# Editing a minibinder against a Streptococcus equi bacteriocin

The target is a bacteriocin from Streptococcus equi, or possibly one domain of it.

Target sequence: MKYKGIFKASLGIASLSLMALVGQGVIGAADYGGWSEETGYYTSVKAFNASHQAVGSHTPKALLGVPRHTGRKEQSNLLLRAHGWTTWVGVRHYTRARMTSYLSENNVYTDSGRVWGVGGTEAISPWYNTLHPENGAMARTYYGR

The binder has 63 residues, forming an N-terminal loop and two helices.

Starting design: NEQPQFSNEQIDSAYVTQIEKFRRALASGTLTPGRRKFFEEVYERLLAARARNARILARRAAQ

Computed backbone of the complex, before any changes:
Amino acid sequence: MKYKGIFKASLGIASLSLMALVGQGVIGAADYGGWSEETGYYTSVKAFNASHQAVGSHTPKALLGVPRHTGRKEQSNLLLRAHGWTTWVGVRHYTRARMTSYLSENNVYTDSGRVWGVGGTEAISPWYNTLHPENGAMARTYYGR
Amino acid sequence: NEQPQFSNEQIDSAYVTQIEKFRRALASGTLTPGRRKFFEEVYERLLAARARNARILARRAAQ
Repeated sequence: MKYKGIFKASLGIASLSLMALVGQGVIGAADYGGWSEETGYYTSVKAFNASHQAVGSHTPKALLGVPRHTGRKEQSNLLLRAHGWTTWVGVRHYTRARMTSYLSENNVYTDSGRVWGVGGTEAISPWYNTLHPENGAMARTYYGR
Repeated sequence: NEQPQFSNEQIDSAYVTQIEKFRRALASGTLTPGRRKFFEEVYERLLAARARNARILARRAAQ
């Protein structure tokens, strides 16, 4: 487990991209974001701008409706799925999980659809059957409002 | 759902096909540096997995 999700998130291929964007704009509420094996975790620039609008000088914790998202790839023999969780206190939002081609995000094999809720949501894609689970499909997870 | 049973030969052929797809993508010159590095990691995992499967096939053939 360490080598897959934690290593990618720690090395931050997507986190370096998100840190470049977030490092200029600091952490703010994201309108959407996600995770994949390739990108690691990321958030949107639009959510950063929205959090600047919402900042009041006397209620910094009111801005802690910042989403927390977890995504991972799960395997059972030759079956693969994506599993995502989002906690977003007080905010109606969704989580979504997909298995896609490694070569194209637009080639979707299985998809949970958007799972809507307030506070906490969890999305699990259907299992995808493959003969080479090491790279049969890429797991991707998403959240947004 | 019930998962189909596959022979090691069927699985090896699937590895060969996927290895060739990644070789072509890595050779194409169209990948960003980050995507290239990720595809190289996946490619190495594929080679290792195929080598393990080939050892299984060799043991079965020796029986």

The site consists mostly of target loops, including the acidic pair E37 and E38, the stretch around L78, the neighbours Y102 and L103, and a segment from W127 to M138. Every structure and binding effect here is a computational prediction, not a measurement. Each variant is made from the template, the best design so far, and compared with it.

## Q10->E and V42->Q

Binder Q10, in helix 1, grazes target L131, while V42, in helix 2, rests against target Y102 and N135. What do more polar side chains do here?

Result: The variant ranks about the same, and the template stays. Q42 keeps target Y102 and hydrogen-bonds to N135, but binder R45 loses its salt bridge to target E37. Gain and loss may cancel.

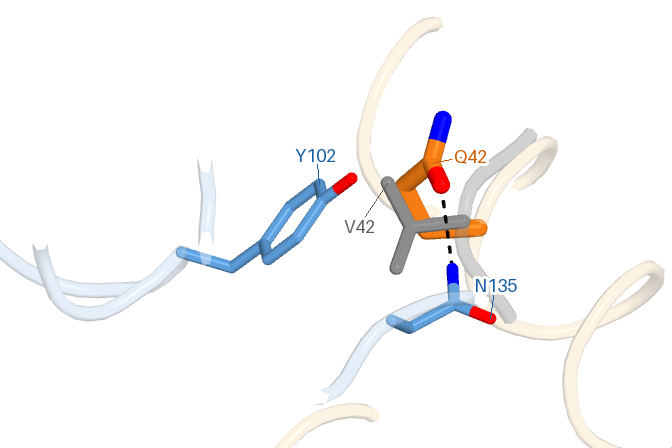
V42->Q beside target Y102 and N135, with the old side chain gray, the new one orange and target residues blue. In every panel, a dashed line is a polar contact in that particular model; the text goes by what most predictions agree on, which may be fewer bonds.

## F38->I and A49->R

In helix 2, F38 lies against target E37, E38, Y102 and M138, and A49 meets target E134. How do a branched side chain and a positive charge fare?

Result: The pair is predicted to impair binding and is dropped. No reliable pose emerges. Isoleucine may cover less surface than the ring, though either edit could be responsible.

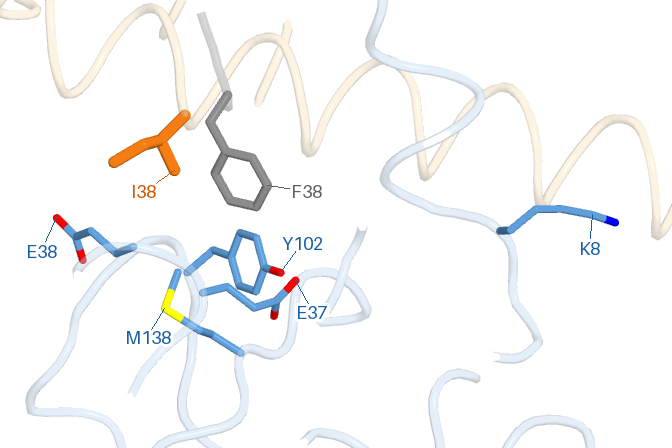
F38->I with target E37, E38, Y102 and M138.

## Q3->L and K21->F

Q3, in the binder's loop, touches target L78, while K21, in helix 1, has no lasting partner. What happens when both become hydrophobic?

Result: This variant ranks far better and becomes the template. L3 nestles against target L79 and W127, and F21 against target L103. The pose shifts: binder P4 and F6 gain target L79, F6 also reaches N77, and binder A14 and Y15 give up target L131, H132 and E134. Burying more nonpolar surface probably helps, but the edits' shares cannot be separated.

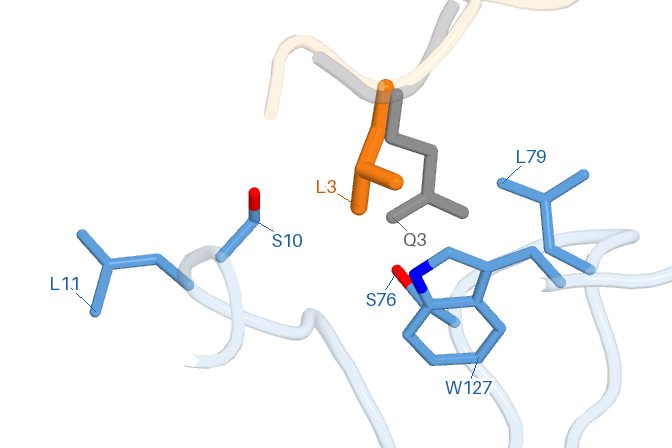
Q3->L near target L79 and W127, with the old binder laid onto the new pose.

## T17->Y and Q18->T

In helix 1, T17 makes no consistent contact, and Q18 leans on target G136. What follows from enlarging one and shortening the other?

Result: Predicted binding is greatly impaired, so the template stands. Y17 touches target P133 and N135 and hydrogen-bonds to the P133 backbone, but T18 only skims target N135 and G136. Glutamine's reach may matter more than the added contacts.

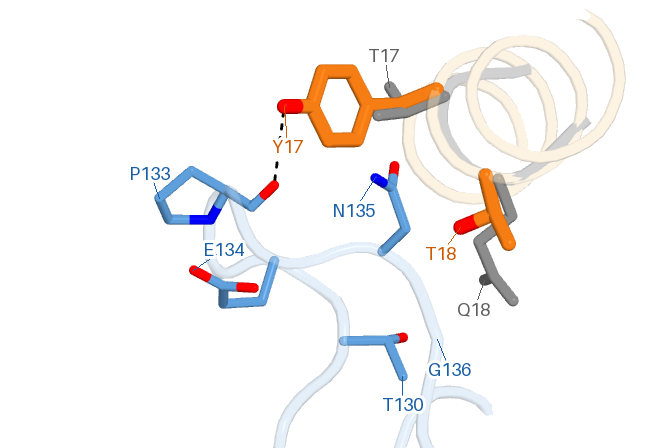
T17->Y and Q18->T with target P133, N135 and G136.

## N1->F and I11->H

N1, at the binder's tip, has no regular partner, and I11, in helix 1, sits against target L78. Do rings suit these positions?

Result: The variant ranks worse and is set aside. F1 finds no steady contact, while H11 keeps target L78 and hydrogen-bonds to N77. The pose moves and binder F6 loses target N129, which may outweigh the new bond.

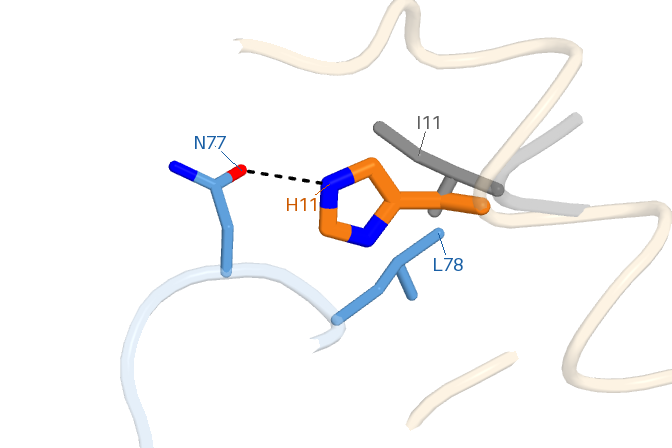
I11->H beside target N77 and L78.

## L3->E and P4->L

In the binder's loop, L3 contacts target L79 and W127, and P4 also meets L79. How does the loop take an acid and the removal of its proline?

Result: Binding is predicted to be impaired, and neither edit is kept. L4 still reaches target L79, but E3 disengages, the pose shifts and binder F6 loses target N129. A carboxylate probably suits this nonpolar patch poorly, and losing proline may loosen the loop.

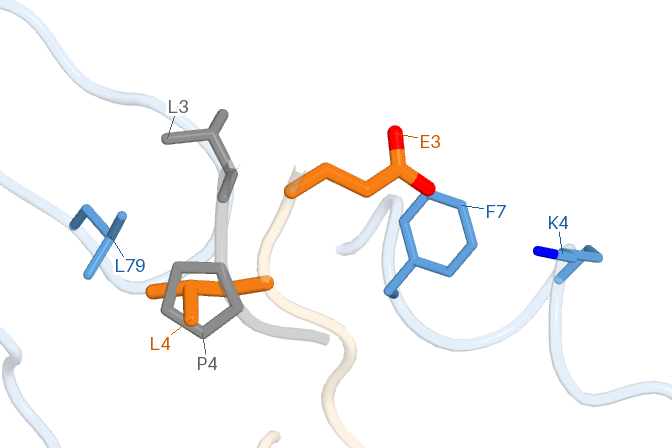
L3->E and P4->L with target K4, F7 and L79.

## Q10->E and Q18->L

These helix 1 glutamines rest on target L131 and G136, respectively. What if one becomes acidic and the other nonpolar?

Result: The design ranks far worse, leaving the template unchanged. In a shifted pose, E10 only brushes target L78 and L131, and L18 hardly reaches target N135 and G136. Q10->E appeared earlier without net harm, so suspicion falls on the loss of Q18, although that template differed.

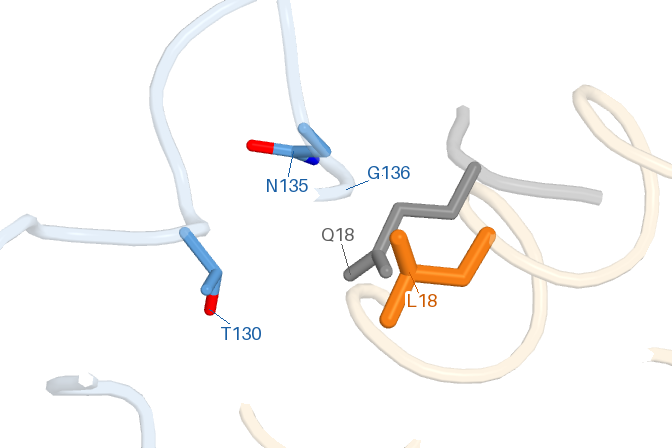
Q18->L with target T130, N135 and G136.

## F6->M and R35->G

Binder loop residue F6 sits among target N77, L78, L79, N129 and L131. R35, in helix 2, forms a salt bridge with target E38 and hydrogen-bonds to the L103 backbone, but lies near the target's positive R140. What comes of methionine and glycine?

Result: A large impairment of binding is predicted, and the variant is discarded. Its pose is uncertain. Losing the ring or the salt bridge could explain this, and glycine may also weaken the helix.

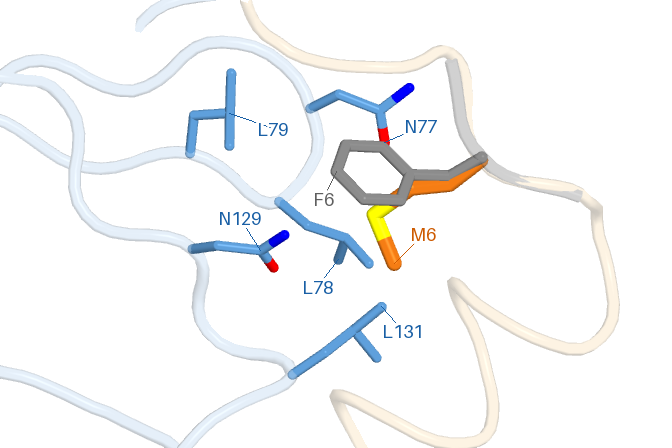
F6->M laid onto the earlier pose, among target N77, L78, L79, N129 and L131.

## N8->P and I11->E

N8, early in helix 1, has no stable target contact, and I11 touches target L78. How do proline and glutamate compare?

Result: They are predicted to improve binding, and both enter the template. E11 hydrogen-bonds to target N77 while still lying against L78, and P8 has no steady partner. Unlike with H11, the bond comes without disturbing the pose. That may explain the gain, or proline may steady the start of the helix.

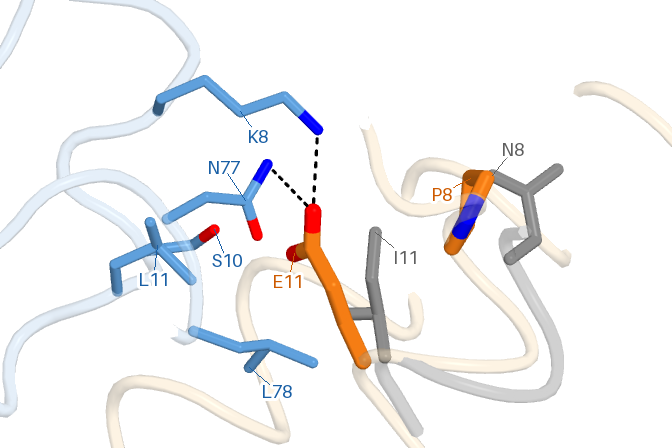
I11->E and N8->P, with target residues including N77 and L78.

## T17->R and L57->I

Binder T17 now grazes target P133 and N135, while L57, in helix 2, has no persistent contact. What does a long, charged side chain do alongside a conservative swap?

Result: The ranking is essentially unchanged, and the template stays. The pose shifts and R17 hydrogen-bonds to the backbone of target L131, apparently too little for a net gain.

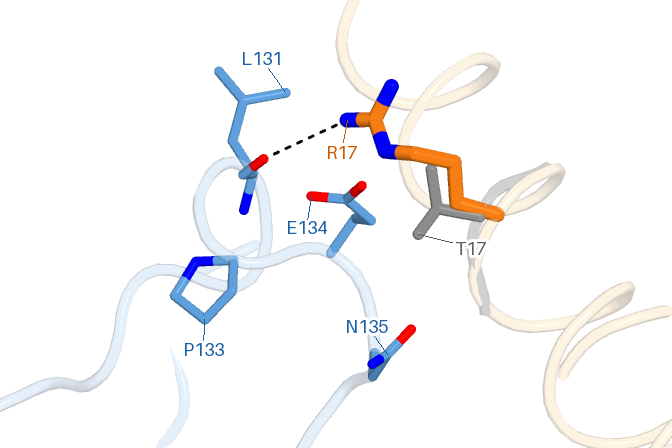
T17->R with target L131, P133, E134 and N135.

## T17->R and Y43->R

Binder T17 still skims target P133 and N135, and Y43, in helix 2, has no regular target partner. What if both become arginine?

Result: This pairing ranks better and is carried forward. R17 hydrogen-bonds to the backbones of target L131 and H132 and lies along H132 and E134, plausibly because arginine offers several donors to loop carbonyls. R43 makes no steady contact, so the contacts do not explain why the companion edit matters.

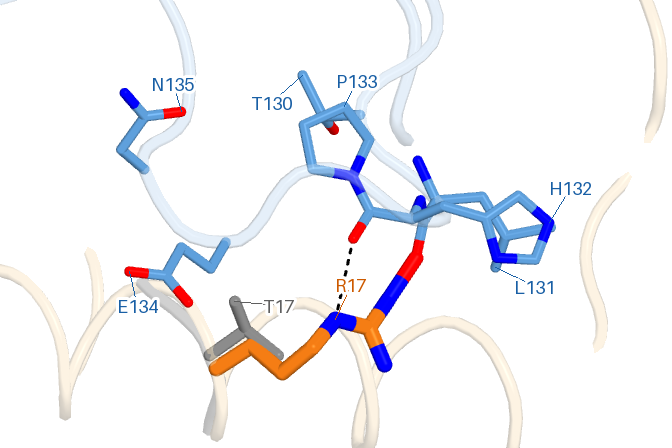
T17->R with target L131, H132 and E134.

## F6->I and A14->L

Binder F6 contacts target N77, L78, L79, N129 and L131, and A14, in helix 1, meets target L78. Do branched hydrophobic residues fit?

Result: The variant ranks far worse and is not kept. It has no dependable pose. Isoleucine may fail to replace the flat ring, or leucine may crowd target L78.

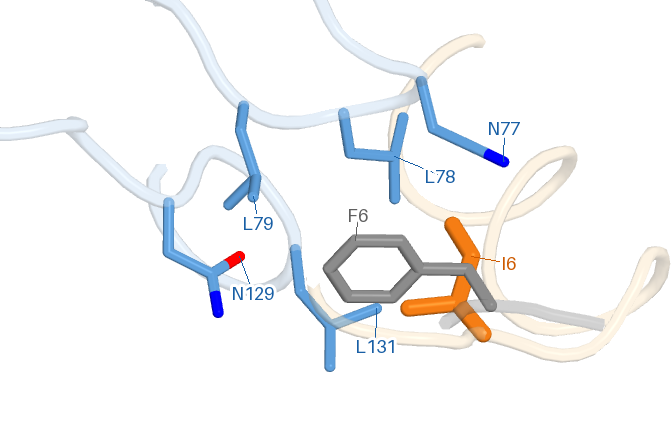
F6->I laid onto the earlier pose, with target N77, L78, L79, N129 and L131.

## L3->F and F39->M

Binder L3 touches target L79 and W127, while F39, in helix 2, covers target Y102 and L103. What happens when one position gains a ring and the other gives one up?

Result: The edits are predicted to impair binding severely, and the template holds. The binder cannot be placed with confidence. Both residues stay hydrophobic, which suggests that shape matters at one position or both.

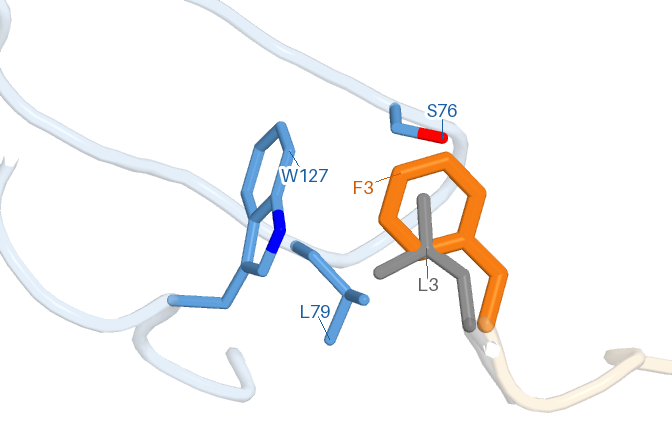
L3->F with target S76, L79 and W127.

## F6->L and F39->A

Binder F6 links the target's N77 to L79 stretch with N129 and L131, and binder F39 meets target Y102 and L103. How do smaller nonpolar residues perform?

Result: They rank far worse and are dropped. No pose is trustworthy, but each edit could leave a gap where a ring sat.

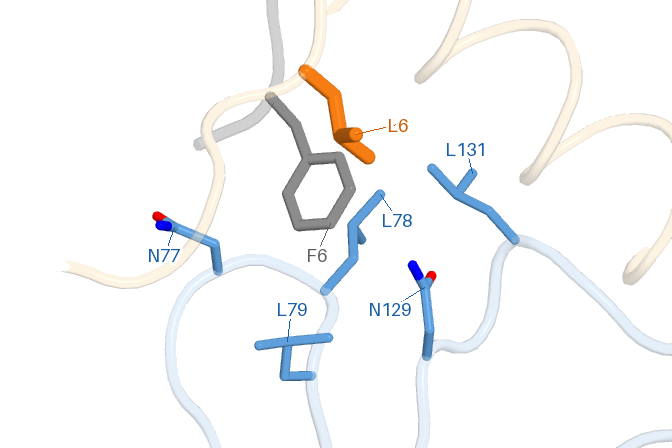
F6->L among target N77, L78, L79, N129 and L131.

## F22->Y and F38->K

F22, in helix 1, touches target Y102, and binder F38 spans target E37, E38, Y102 and M138. What do an added hydroxyl and a lysine near the acids bring?

Result: Predicted binding is sharply impaired, so neither edit stays. The pose is unresolved. As with isoleucine, lysine may be a poor substitute for a ring over target Y102 and M138, though F22->Y may also contribute.

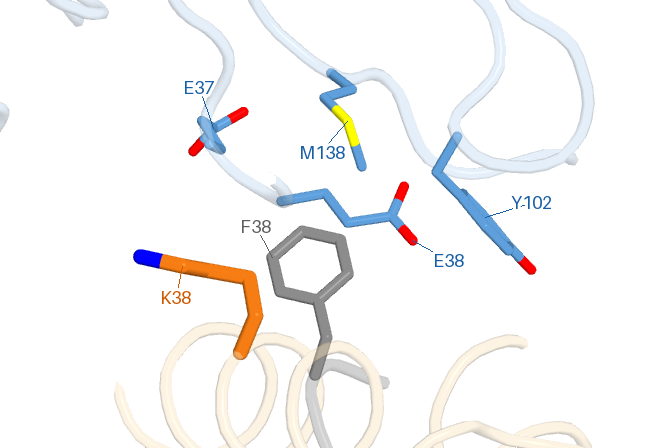
F38->K with target E37, E38, Y102 and M138.

## R17->G and F39->L

Binder R17 bonds to the backbone of target L131 and H132, and binder F39 rests on target Y102 and L103. What is the effect of trimming both?

Result: The design ranks far worse, and the template remains. G17 loses hold of the loop, L39 keeps only target Y102, and binder E11 no longer packs against target N77. New contacts from binder Q18, F22 and R35 apparently cannot compensate.

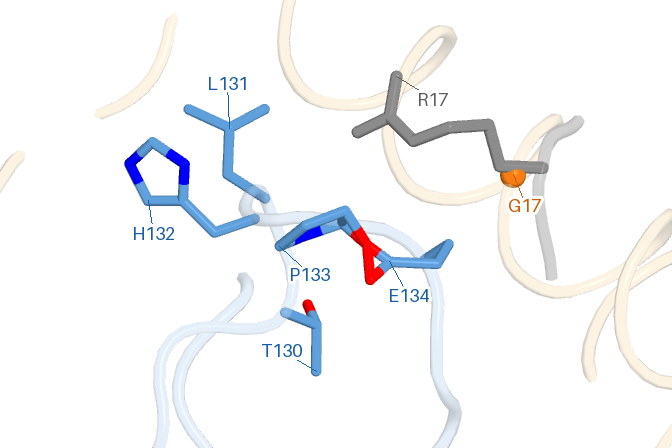
R17->G with target L131, H132 and E134.

## E11->K and F22->Y

Binder E11 hydrogen-bonds to target N77 and touches L78, while binder F22 meets target Y102. How does a charge reversal fare together with tyrosine?

Result: This variant ranks far worse and is left behind, with no credible pose. Lysine cannot accept a hydrogen bond as glutamate can, which may matter. F22->Y is also suspect, but is never tested alone.

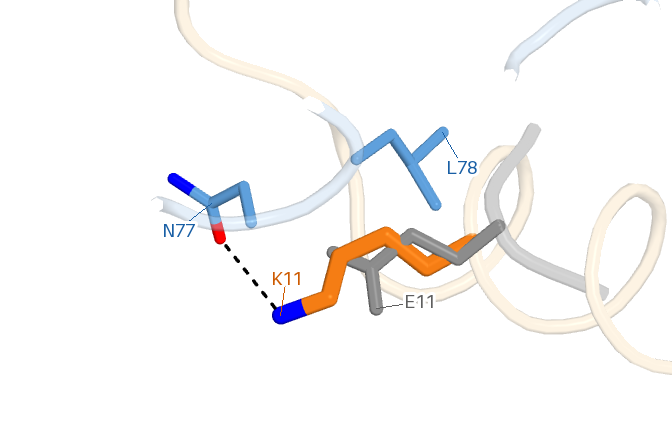
E11->K beside target N77 and L78.

## The final design

The best design carries Q3->L, N8->P, I11->E, T17->R, K21->F and Y43->R. It ranks far better than the start, and its interface is predicted with confidence.

Final sequence: NELPQFSPEQEDSAYVRQIEFFRRALASGTLTPGRRKFFEEVRERLLAARARNARILARRAAQ

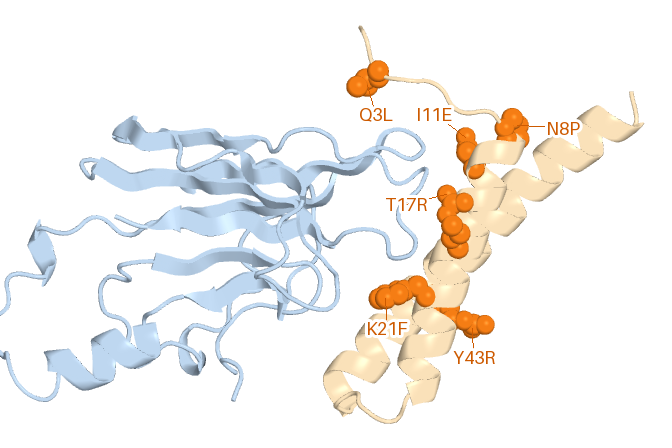
The final complex, with the target pale blue, the binder pale orange and side chains that differ from the start as orange spheres.

## What this target wants from a binder

The predictions favor hydrophobic cover on two patches. In the binder's loop, L3 and P4 meet target L79, L3 adds W127, and aromatic F6 reaches from target N77 across to L131. On the helices, F21, F22, F38 and F39 gather around target Y102 and L103.

Around these patches, they favor long polar side chains: E11 for target N77, R17 for the target backbone at L131 and H132, Q18 against target G136, and R35 and R45 for the target acids E38 and E37.

They disfavor variants that replace binder F6, F22, F38 or F39, put an acid or a ring at position 3, or swap out Q18, and an extra hydrogen bond does not guarantee a gain. Because the edits come in pairs, each single-position preference remains an inference.